Researcher: What surface of the antitoxin HigA-1 from Rhodospirillaceae does this antibody Fv cover?

The target sequence is: MYKLNREPTHPGVILKEFFLEPNNISVLAFAAEAGLSRKHLSQIVNGHAGITPDTAVRIAAVIGNTAQFWMNGQTAYDLWHAEKRLAEGKPVRRNAFAIKRRDEAA

The starting binder is: VH: EVQLVESGGGLVQPGGSLRLSCAASEFTDDKPLMSWVRQAPGKGLEWVSVIFNAGMSEYADSVKGRFTISRDSSKNTLYLQMNSLRAEDTAVYYCARQESSIPFPYWGQGTLVTVSS VL: DIQMTQPPSPLFASVGDRVTITCRASQSISKKLAWYQQKPGKAPKLLIYKASNLQSGVPSRFSGSGSETEFTLTISSLQPDDFATYYCQQSYSLPFTFGQGTKVEIK

The two are predicted to dock like this:
Amino acid sequence: MYKLNREPTHPGVILKEFFLEPNNISVLAFAAEAGLSRKHLSQIVNGHAGITPDTAVRIAAVIGNTAQFWMNGQTAYDLWHAEKRLAEGKPVRRNAFAIKRRDEAA
Amino acid sequence: EVQLVESGGGLVQPGGSLRLSCAASEFTDDKPLMSWVRQAPGKGLEWVSVIFNAGMSEYADSVKGRFTISRDSSKNTLYLQMNSLRAEDTAVYYCARQESSIPFPYWGQGTLVTVSS
Amino acid sequence: DIQMTQPPSPLFASVGDRVTITCRASQSISKKLAWYQQKPGKAPKLLIYKASNLQSGVPSRFSGSGSETEFTLTISSLQPDDFATYYCQQSYSLPFTFGQGTKVEIK
Repeated sequence: MYKLNREPTHPGVILKEFFLEPNNISVLAFAAEAGLSRKHLSQIVNGHAGITPDTAVRIAAVIGNTAQFWMNGQTAYDLWHAEKRLAEGKPVRRNAFAIKRRDEAA
Repeated sequence: EVQLVESGGGLVQPGGSLRLSCAASEFTDDKPLMSWVRQAPGKGLEWVSVIFNAGMSEYADSVKGRFTISRDSSKNTLYLQMNSLRAEDTAVYYCARQESSIPFPYWGQGTLVTVSS
Repeated sequence: DIQMTQPPSPLFASVGDRVTITCRASQSISKKLAWYQQKPGKAPKLLIYKASNLQSGVPSRFSGSGSETEFTLTISSLQPDDFATYYCQQSYSLPFTFGQGTKVEIK
């Protein structure tokens, strides 16, 4: 059953608080290694810009993890905000067409 | 105070699966880190997995590809899905919660997983 | 991975003794070191975080010191309740790692 959860932490904030700051890596230094402008990375780590797939690949390479890790975080953040806007805006009728999918069983 | 209660442990054969649960009290935290830490009988503590956010998780090499950590934030519940279990996975499994800059001030009581023929 | 090394167990002591347990990291972890106490059948209990900060509710006879690679947990006057196993843990980088433990036993 779907329910509006708590707002996920922005993945840029996760990058700053759990990867950069604990390792004494400045935004300037990380941006240089990732091939990102310092301004753009600053917006990301402060939660003002999202992580795009291109940015996720660059961040993951420098961190040593996967782009999917970062995209999952961004997706969760974006979906939460989209669901919040839906809940606060014009109603959308769930399952409006009672769609039934034909199984591929023989 | 934060309270954590693990469940789902038991006896399972090698190659089997179990899902552990950790119920958290009504404590509200904007950025909770949740981890699983295990302790084989008579041995030390071993960190297993952490979840930062939905889908943002990391694993110890010994369990990577076999274990999946997840969280249902609407129920304040942490899960550990354990697949392809091996004898060396036998341990008491603790859930633990990091609060701000403090590593693990909150631990559950643990749940025993025994992997044996 | 950062390896955490504690001295061999057990460490024998008497009530009233000053007990010192050391922990060494295989590389610098700044002050990102915690100490835990564990008794049989119980979950670990956080004693010290950030190398020297006393967790709320922990008796003042416990103290921690050190930085970078060398760390010490000190019990100024051992009490009967302090016979337990003590673990150090680094929180500097993943994977989080623990020392193998130092058991304090009655002499």

Modeller: It covers a hydrophobic patch on the target's helices, including Ile14, Phe18, Phe19 and Phe69, bordered by acidic side chains and loops. Binder residues are marked heavy or light and numbered sequentially along each chain; unmarked residues are the target's. None of these binders has been made or assayed, so structures and outcomes alike are predictions. Each candidate is compared with the parent, the best design so far.

Researcher: Asparagine in place of light Lys32: keep or toss, binding-wise?

Modeller: Either; predicted binding is about the same, so the parent stays. Packing against Pro22 gives way to a hydrogen bond with its backbone, while heavy Asp30 loses its bond to Thr9.

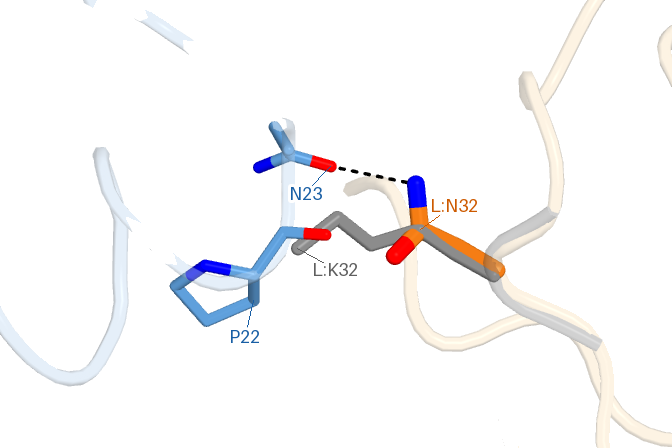
Asparagine (orange) in place of light Lys32 (gray), with target Pro22 and Asn23 in blue. In every panel, a dashed line is a polar contact in that particular model; the discussion ignores those that don't recur across predictions.

Researcher: Does tyrosine in place of light Lys32 hurt binding?

Modeller: Yes, it is predicted to. Tyrosine both rests against Pro22 and bonds to its backbone, so the local contacts don't explain the decline. Elsewhere, heavy Asn76 loses its hydrogen bond to Arg6.

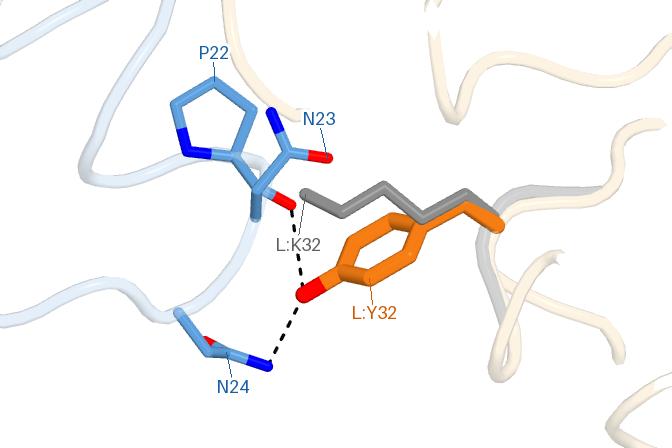
Tyrosine in place of light Lys32, with target Pro22, Asn23 and Asn24.

Researcher: Does the candidate with serine in place of heavy Asp30 lose affinity?

Modeller: Yes, computed affinity falls. Aspartate's backbone bonds to Thr9, whereas serine only grazes Arg6. Contacts from heavy Asn53 to Pro8 and heavy Asn76 to Arg6 also go, apparently outweighing light Tyr92's new packing on Pro22.

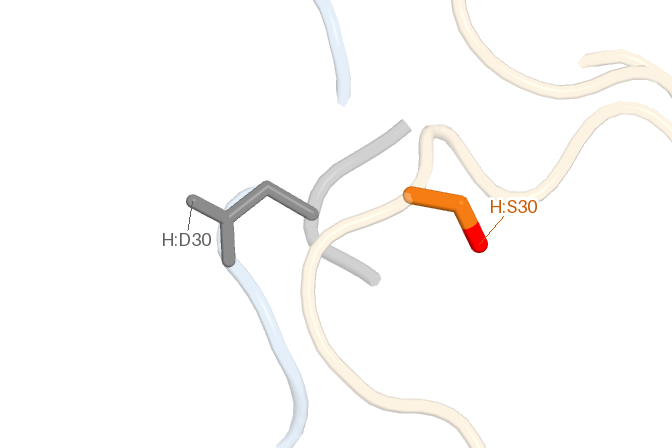
Serine in place of heavy Asp30.

Researcher: Verdict on tryptophan in place of light Tyr92?

Modeller: Neutral in the predictions, and not carried forward. The larger ring settles against Asn23, which tyrosine only brushes, but hydrogen bonds to Thr9 and Arg6 disappear elsewhere, perhaps cancelling the gain.

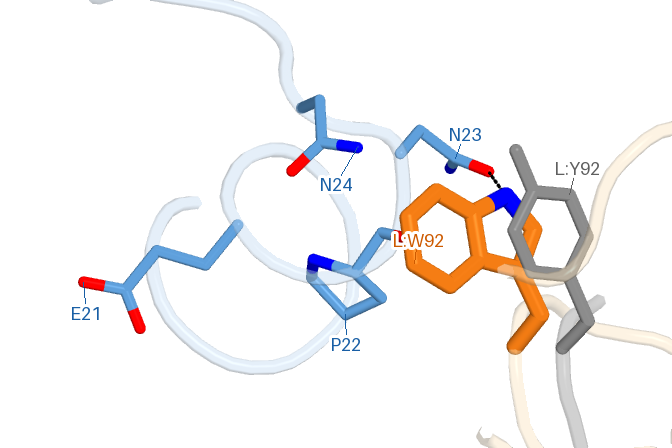
Tryptophan in place of light Tyr92, with target Glu21 through Asn24.

Researcher: True or false: serine in place of heavy Lys31 would favor binding.

Modeller: False; it is expected to disfavor binding. Lysine lies against Thr9 and forms a salt bridge with Glu17, while the short, uncharged serine holds neither. The binder shifts, gaining light-chain contacts, but heavy Phe52 leaves Phe19 and Phe69.

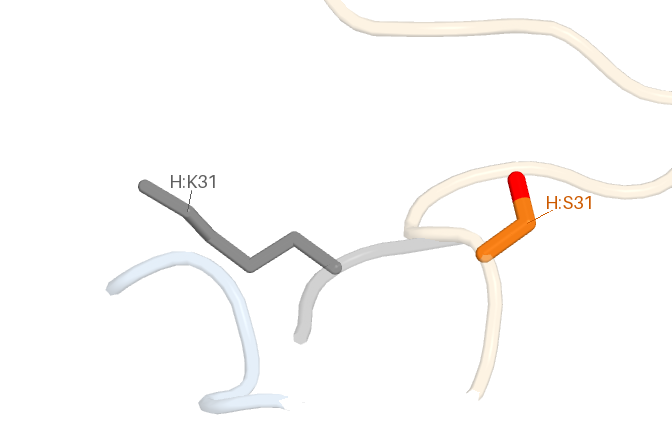
Serine in place of heavy Lys31.

Researcher: Categorise valine in place of heavy Ser57: affinity-enhancing, affinity-reducing or affinity-neutral.

Modeller: Affinity-neutral as modelled, so the parent stands. Both side chains merely skim Phe69, which probably leaves valine's extra hydrophobic surface unused.

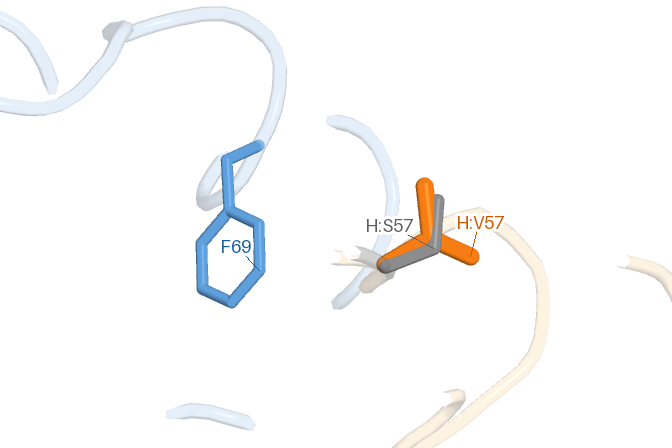
Valine in place of heavy Ser57, with target Phe69.

Researcher: Alanine in place of heavy Gly55: keep or toss?

Modeller: Keep; predicted binding improves, and this becomes the parent. In CDR-H2, glycine's backbone hydrogen bond to Asn72 gives way to packing against that residue. The added methyl may fill a small gap, offsetting contacts lost at Arg6, Pro8 and Thr9.

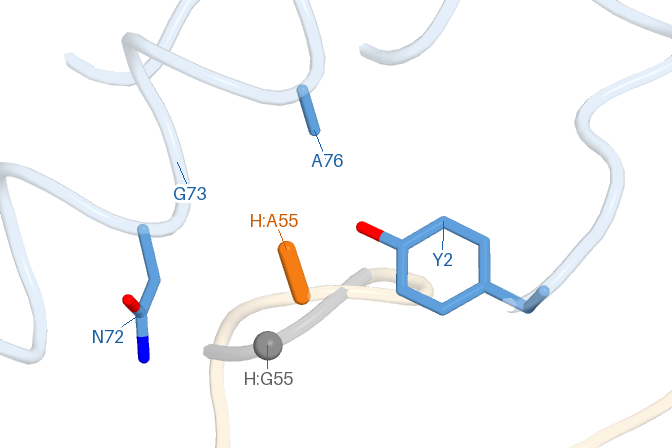
Alanine in place of heavy Gly55, with target Tyr2, Asn72, Gly73 and Ala76.

Researcher: Does glycine in place of heavy Ala55, together with glycine in place of light Ser91, hurt binding?

Modeller: Yes, modelled binding suffers. Heavy Gly55 trades packing on Asn72 for its earlier hydrogen bond, and the pose moves. Light position 91 has no stable target contact either way. Losing the methyl is a plausible cause, but the second swap may contribute.

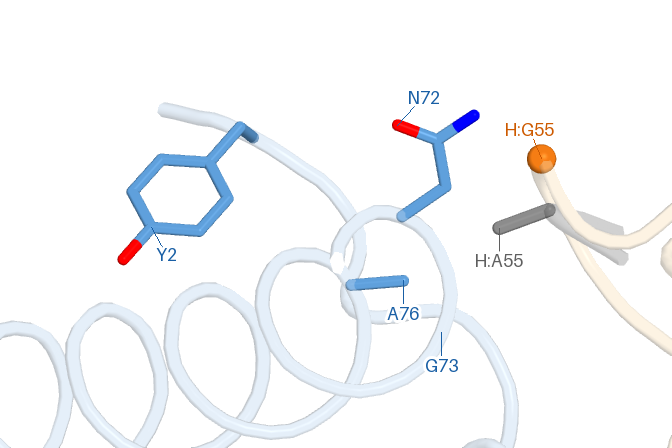
Glycine in place of heavy Ala55, with target Tyr2, Asn72, Gly73 and Ala76.

Researcher: Does leucine in place of heavy Phe52 cost affinity?

Modeller: Yes, predicted affinity drops. Phenylalanine spans Ile14, Phe18, Phe19 and Phe69, while leucine misses Phe19. This largely aromatic patch seems to prefer a broad ring to a smaller, branched chain.

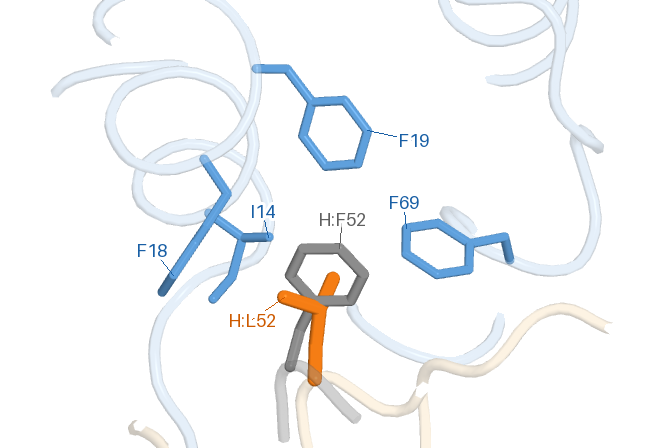
Leucine in place of heavy Phe52, with target Ile14, Phe18, Phe19 and Phe69.

Researcher: Verdict on phenylalanine in place of heavy Ala54?

Modeller: Detrimental, as computed. Alanine hardly reaches Leu4, whereas the ring lies against Pro8, and heavy Lys31 gains packing on Glu17 and Phe18. These added contacts leave the loss unexplained.

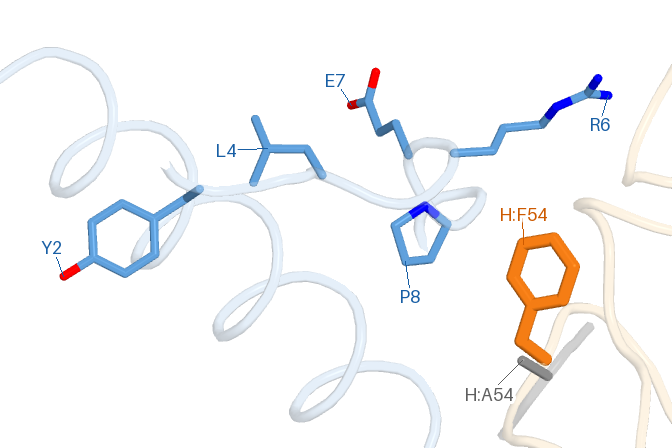
Phenylalanine in place of heavy Ala54, with target Tyr2, Leu4, Arg6, Glu7 and Pro8.

Researcher: True or false: aspartate in place of heavy Glu58 would favor binding.

Modeller: False; predicted binding weakens. Glutamate hydrogen-bonds to Asn65 and leans on Phe69. Aspartate keeps the charge but sustains neither contact, probably because it is one carbon shorter.

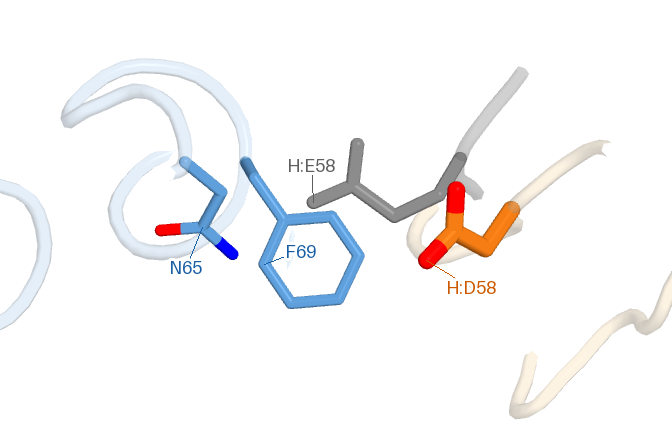
Aspartate in place of heavy Glu58, with target Asn65 and Phe69.

Researcher: Categorise lysine in place of heavy Ser100, combined with isoleucine in place of light Tyr92.

Modeller: Affinity-enhancing in the predictions, and both swaps enter the parent. In CDR-H3, where serine has no lasting contact, lysine forms a salt bridge with Glu21. Isoleucine, like tyrosine, only brushes Asn23. The charge pair is a plausible explanation, but neither swap appears alone, so the credit stays with both.

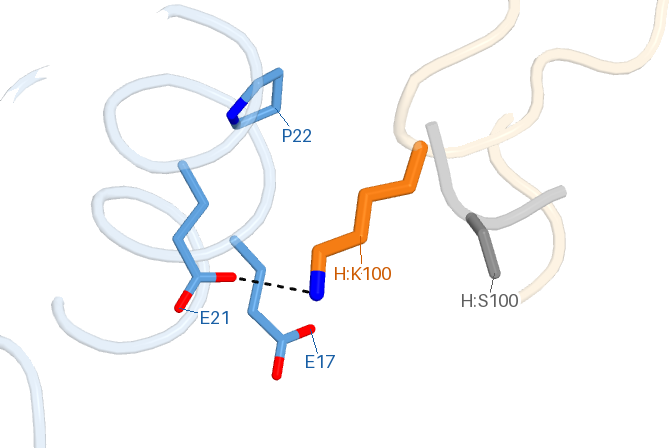
Lysine in place of heavy Ser100, with target Glu17, Glu21 and Pro22.

Researcher: Tyrosine in place of heavy Phe52: keep or toss?

Modeller: Keep; computed binding improves, making this the parent. The ring still spans Ile14, Phe18, Phe19 and Phe69. The hydroxyl shows no new bond to the target, so the contacts don't reveal why it helps.

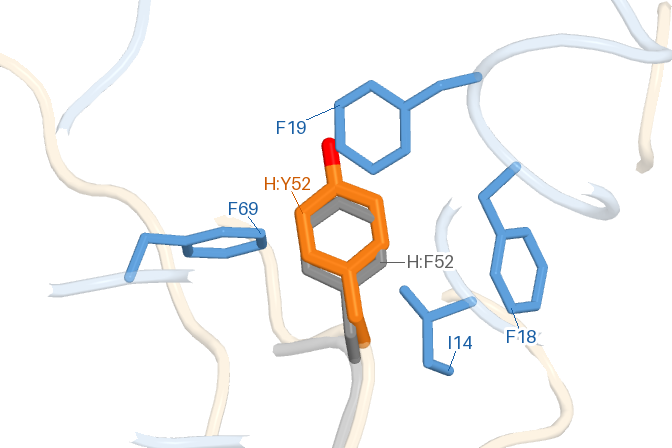
Tyrosine in place of heavy Phe52, with target Ile14, Phe18, Phe19 and Phe69.

Researcher: Does isoleucine in place of heavy Met56 hurt binding?

Modeller: Yes, predicted binding is far worse. Methionine nestles among Pro11, Ile14, Phe69, Trp70 and Gly73. With isoleucine, the binder cannot be placed reliably, so its contacts are uncertain. A beta-branched side chain may not fit where flexible methionine does.

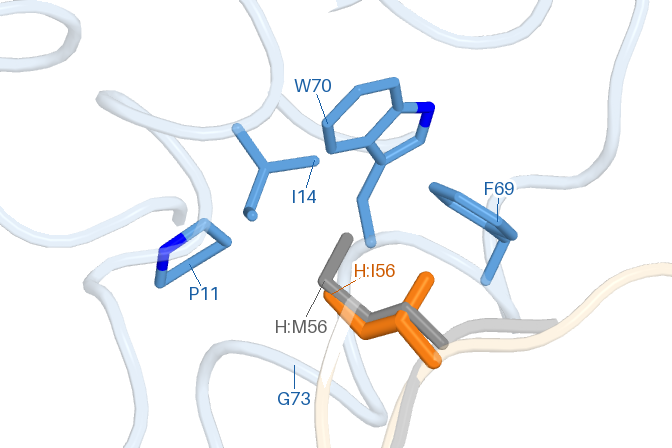
Isoleucine in place of heavy Met56, with target Pro11, Ile14, Phe69, Trp70 and Gly73.

Researcher: Does the candidate with valine in place of heavy Asp29 lose affinity?

Modeller: Yes, modelled affinity declines. This CDR-H1 aspartate sits against Pro8 and hydrogen-bonds to Thr9's backbone and side chain. Nonpolar valine keeps none of that. Heavy Asp30 also lets go of Thr9 and Ile14, and its new salt bridge with Arg6 apparently cannot compensate.

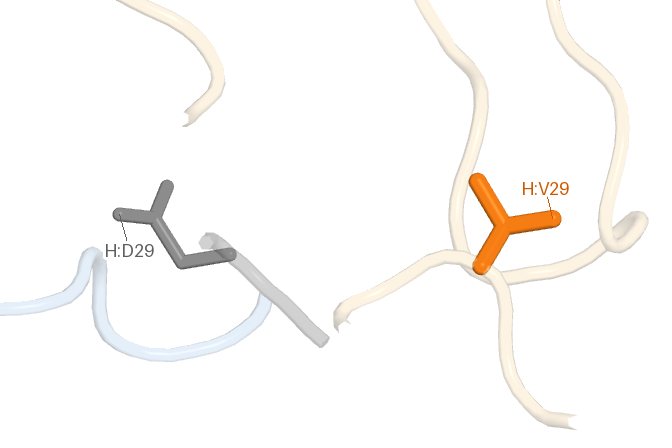
Valine in place of heavy Asp29.

Researcher: Verdict on glutamine in place of heavy Ala55?

Modeller: Predicted to be detrimental. In this parent, alanine lightly touches Asn72, Gly73 and Ala76. Glutamine presses more fully on Asn72 and Ala76, but light Lys32 loses its packing on Asn23. The space may suit only a small side chain.

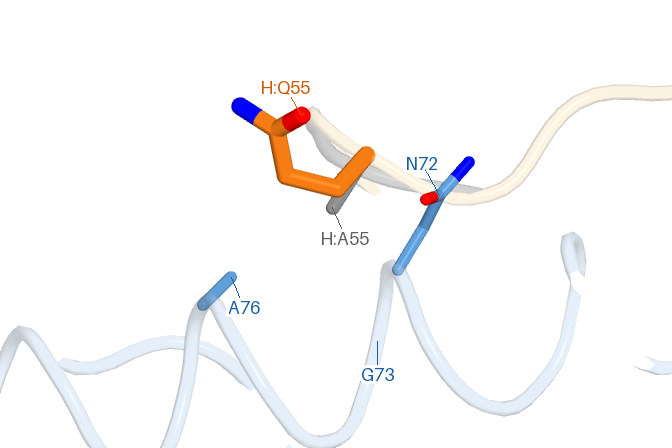
Glutamine in place of heavy Ala55, with target Asn72, Gly73 and Ala76.

Researcher: True or false: aspartate in place of heavy Asn53 would favor binding.

Modeller: False; it is expected to weaken binding. Asparagine just grazes Thr9 and Ile14, whereas aspartate pairs with Arg6 and hydrogen-bonds to Thr9. However, the binder shifts, heavy Asp29 loses Pro8 and Thr9, and heavy Arg71 nears the similarly charged Arg6. The two aspartates may compete for one site.

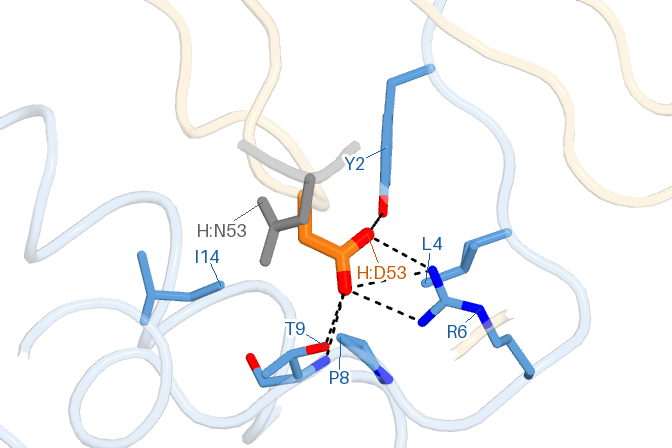
Aspartate in place of heavy Asn53, with target residues including Arg6, Pro8, Thr9 and Ile14.

Researcher: Categorise alanine in place of heavy Leu33.

Modeller: Strongly affinity-reducing, as computed. Alanine still meets Phe18, and heavy Lys100 gains contact with Glu17, but heavy Asp29 comes away from Pro8 and Thr9. Leucine's bulk may both cover Phe18 and brace CDR-H1.

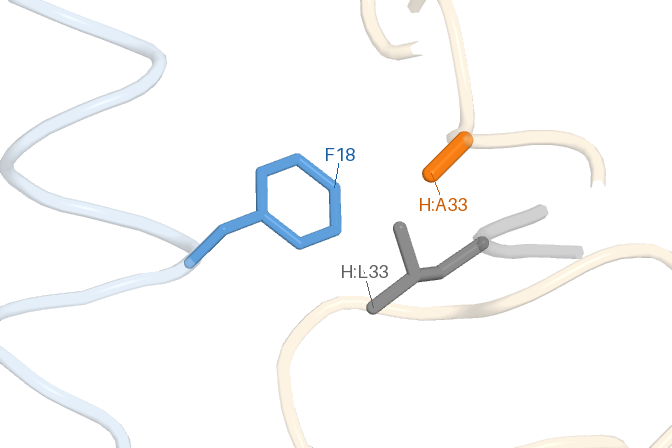
Alanine in place of heavy Leu33, with target Phe18.

Researcher: Which design is best overall?

Modeller: The one with tyrosine in place of heavy Phe52, alanine in place of heavy Gly55, lysine in place of heavy Ser100 and isoleucine in place of light Tyr92. It is predicted to bind far better than the start, with a confidently modelled interface.

Its sequence is: VH: EVQLVESGGGLVQPGGSLRLSCAASEFTDDKPLMSWVRQAPGKGLEWVSVIYNAAMSEYADSVKGRFTISRDSSKNTLYLQMNSLRAEDTAVYYCARQEKSIPFPYWGQGTLVTVSS VL: DIQMTQPPSPLFASVGDRVTITCRASQSISKKLAWYQQKPGKAPKLLIYKASNLQSGVPSRFSGSGSETEFTLTISSLQPDDFATYYCQQSISLPFTFGQGTKVEIK

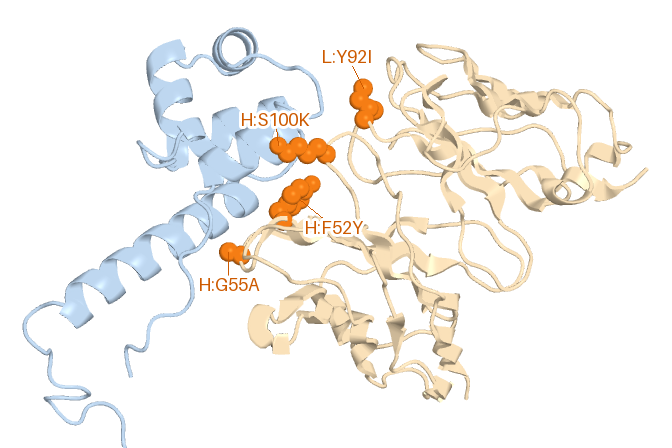
The final complex, with the target pale blue, the binder pale orange and the changed side chains as orange spheres.

Researcher: What does this target want from a binder?

Modeller: The predictions favor a hydrophobic core supplied by the heavy chain: aromatic heavy Tyr52 across Ile14 and the phenylalanines, flexible heavy Met56 reaching toward Trp70, and bulky heavy Leu33 on Phe18. Beside Asn72, small heavy Ala55 is preferred to glycine or glutamine.

Around that core, they favor polar partners with enough reach: heavy Asp29 and Asp30 at Thr9, heavy Glu58 at Asn65, and positive charge from heavy Lys31 at Glu17 and possibly heavy Lys100 at Glu21. Light-chain swaps made alone bring no predicted gain.

They argue against shrinking the core side chains, branching at heavy position 56, adding bulk to heavy Ala54 or Ala55, and gaining new contacts at the expense of heavy Asp29's hold on Thr9.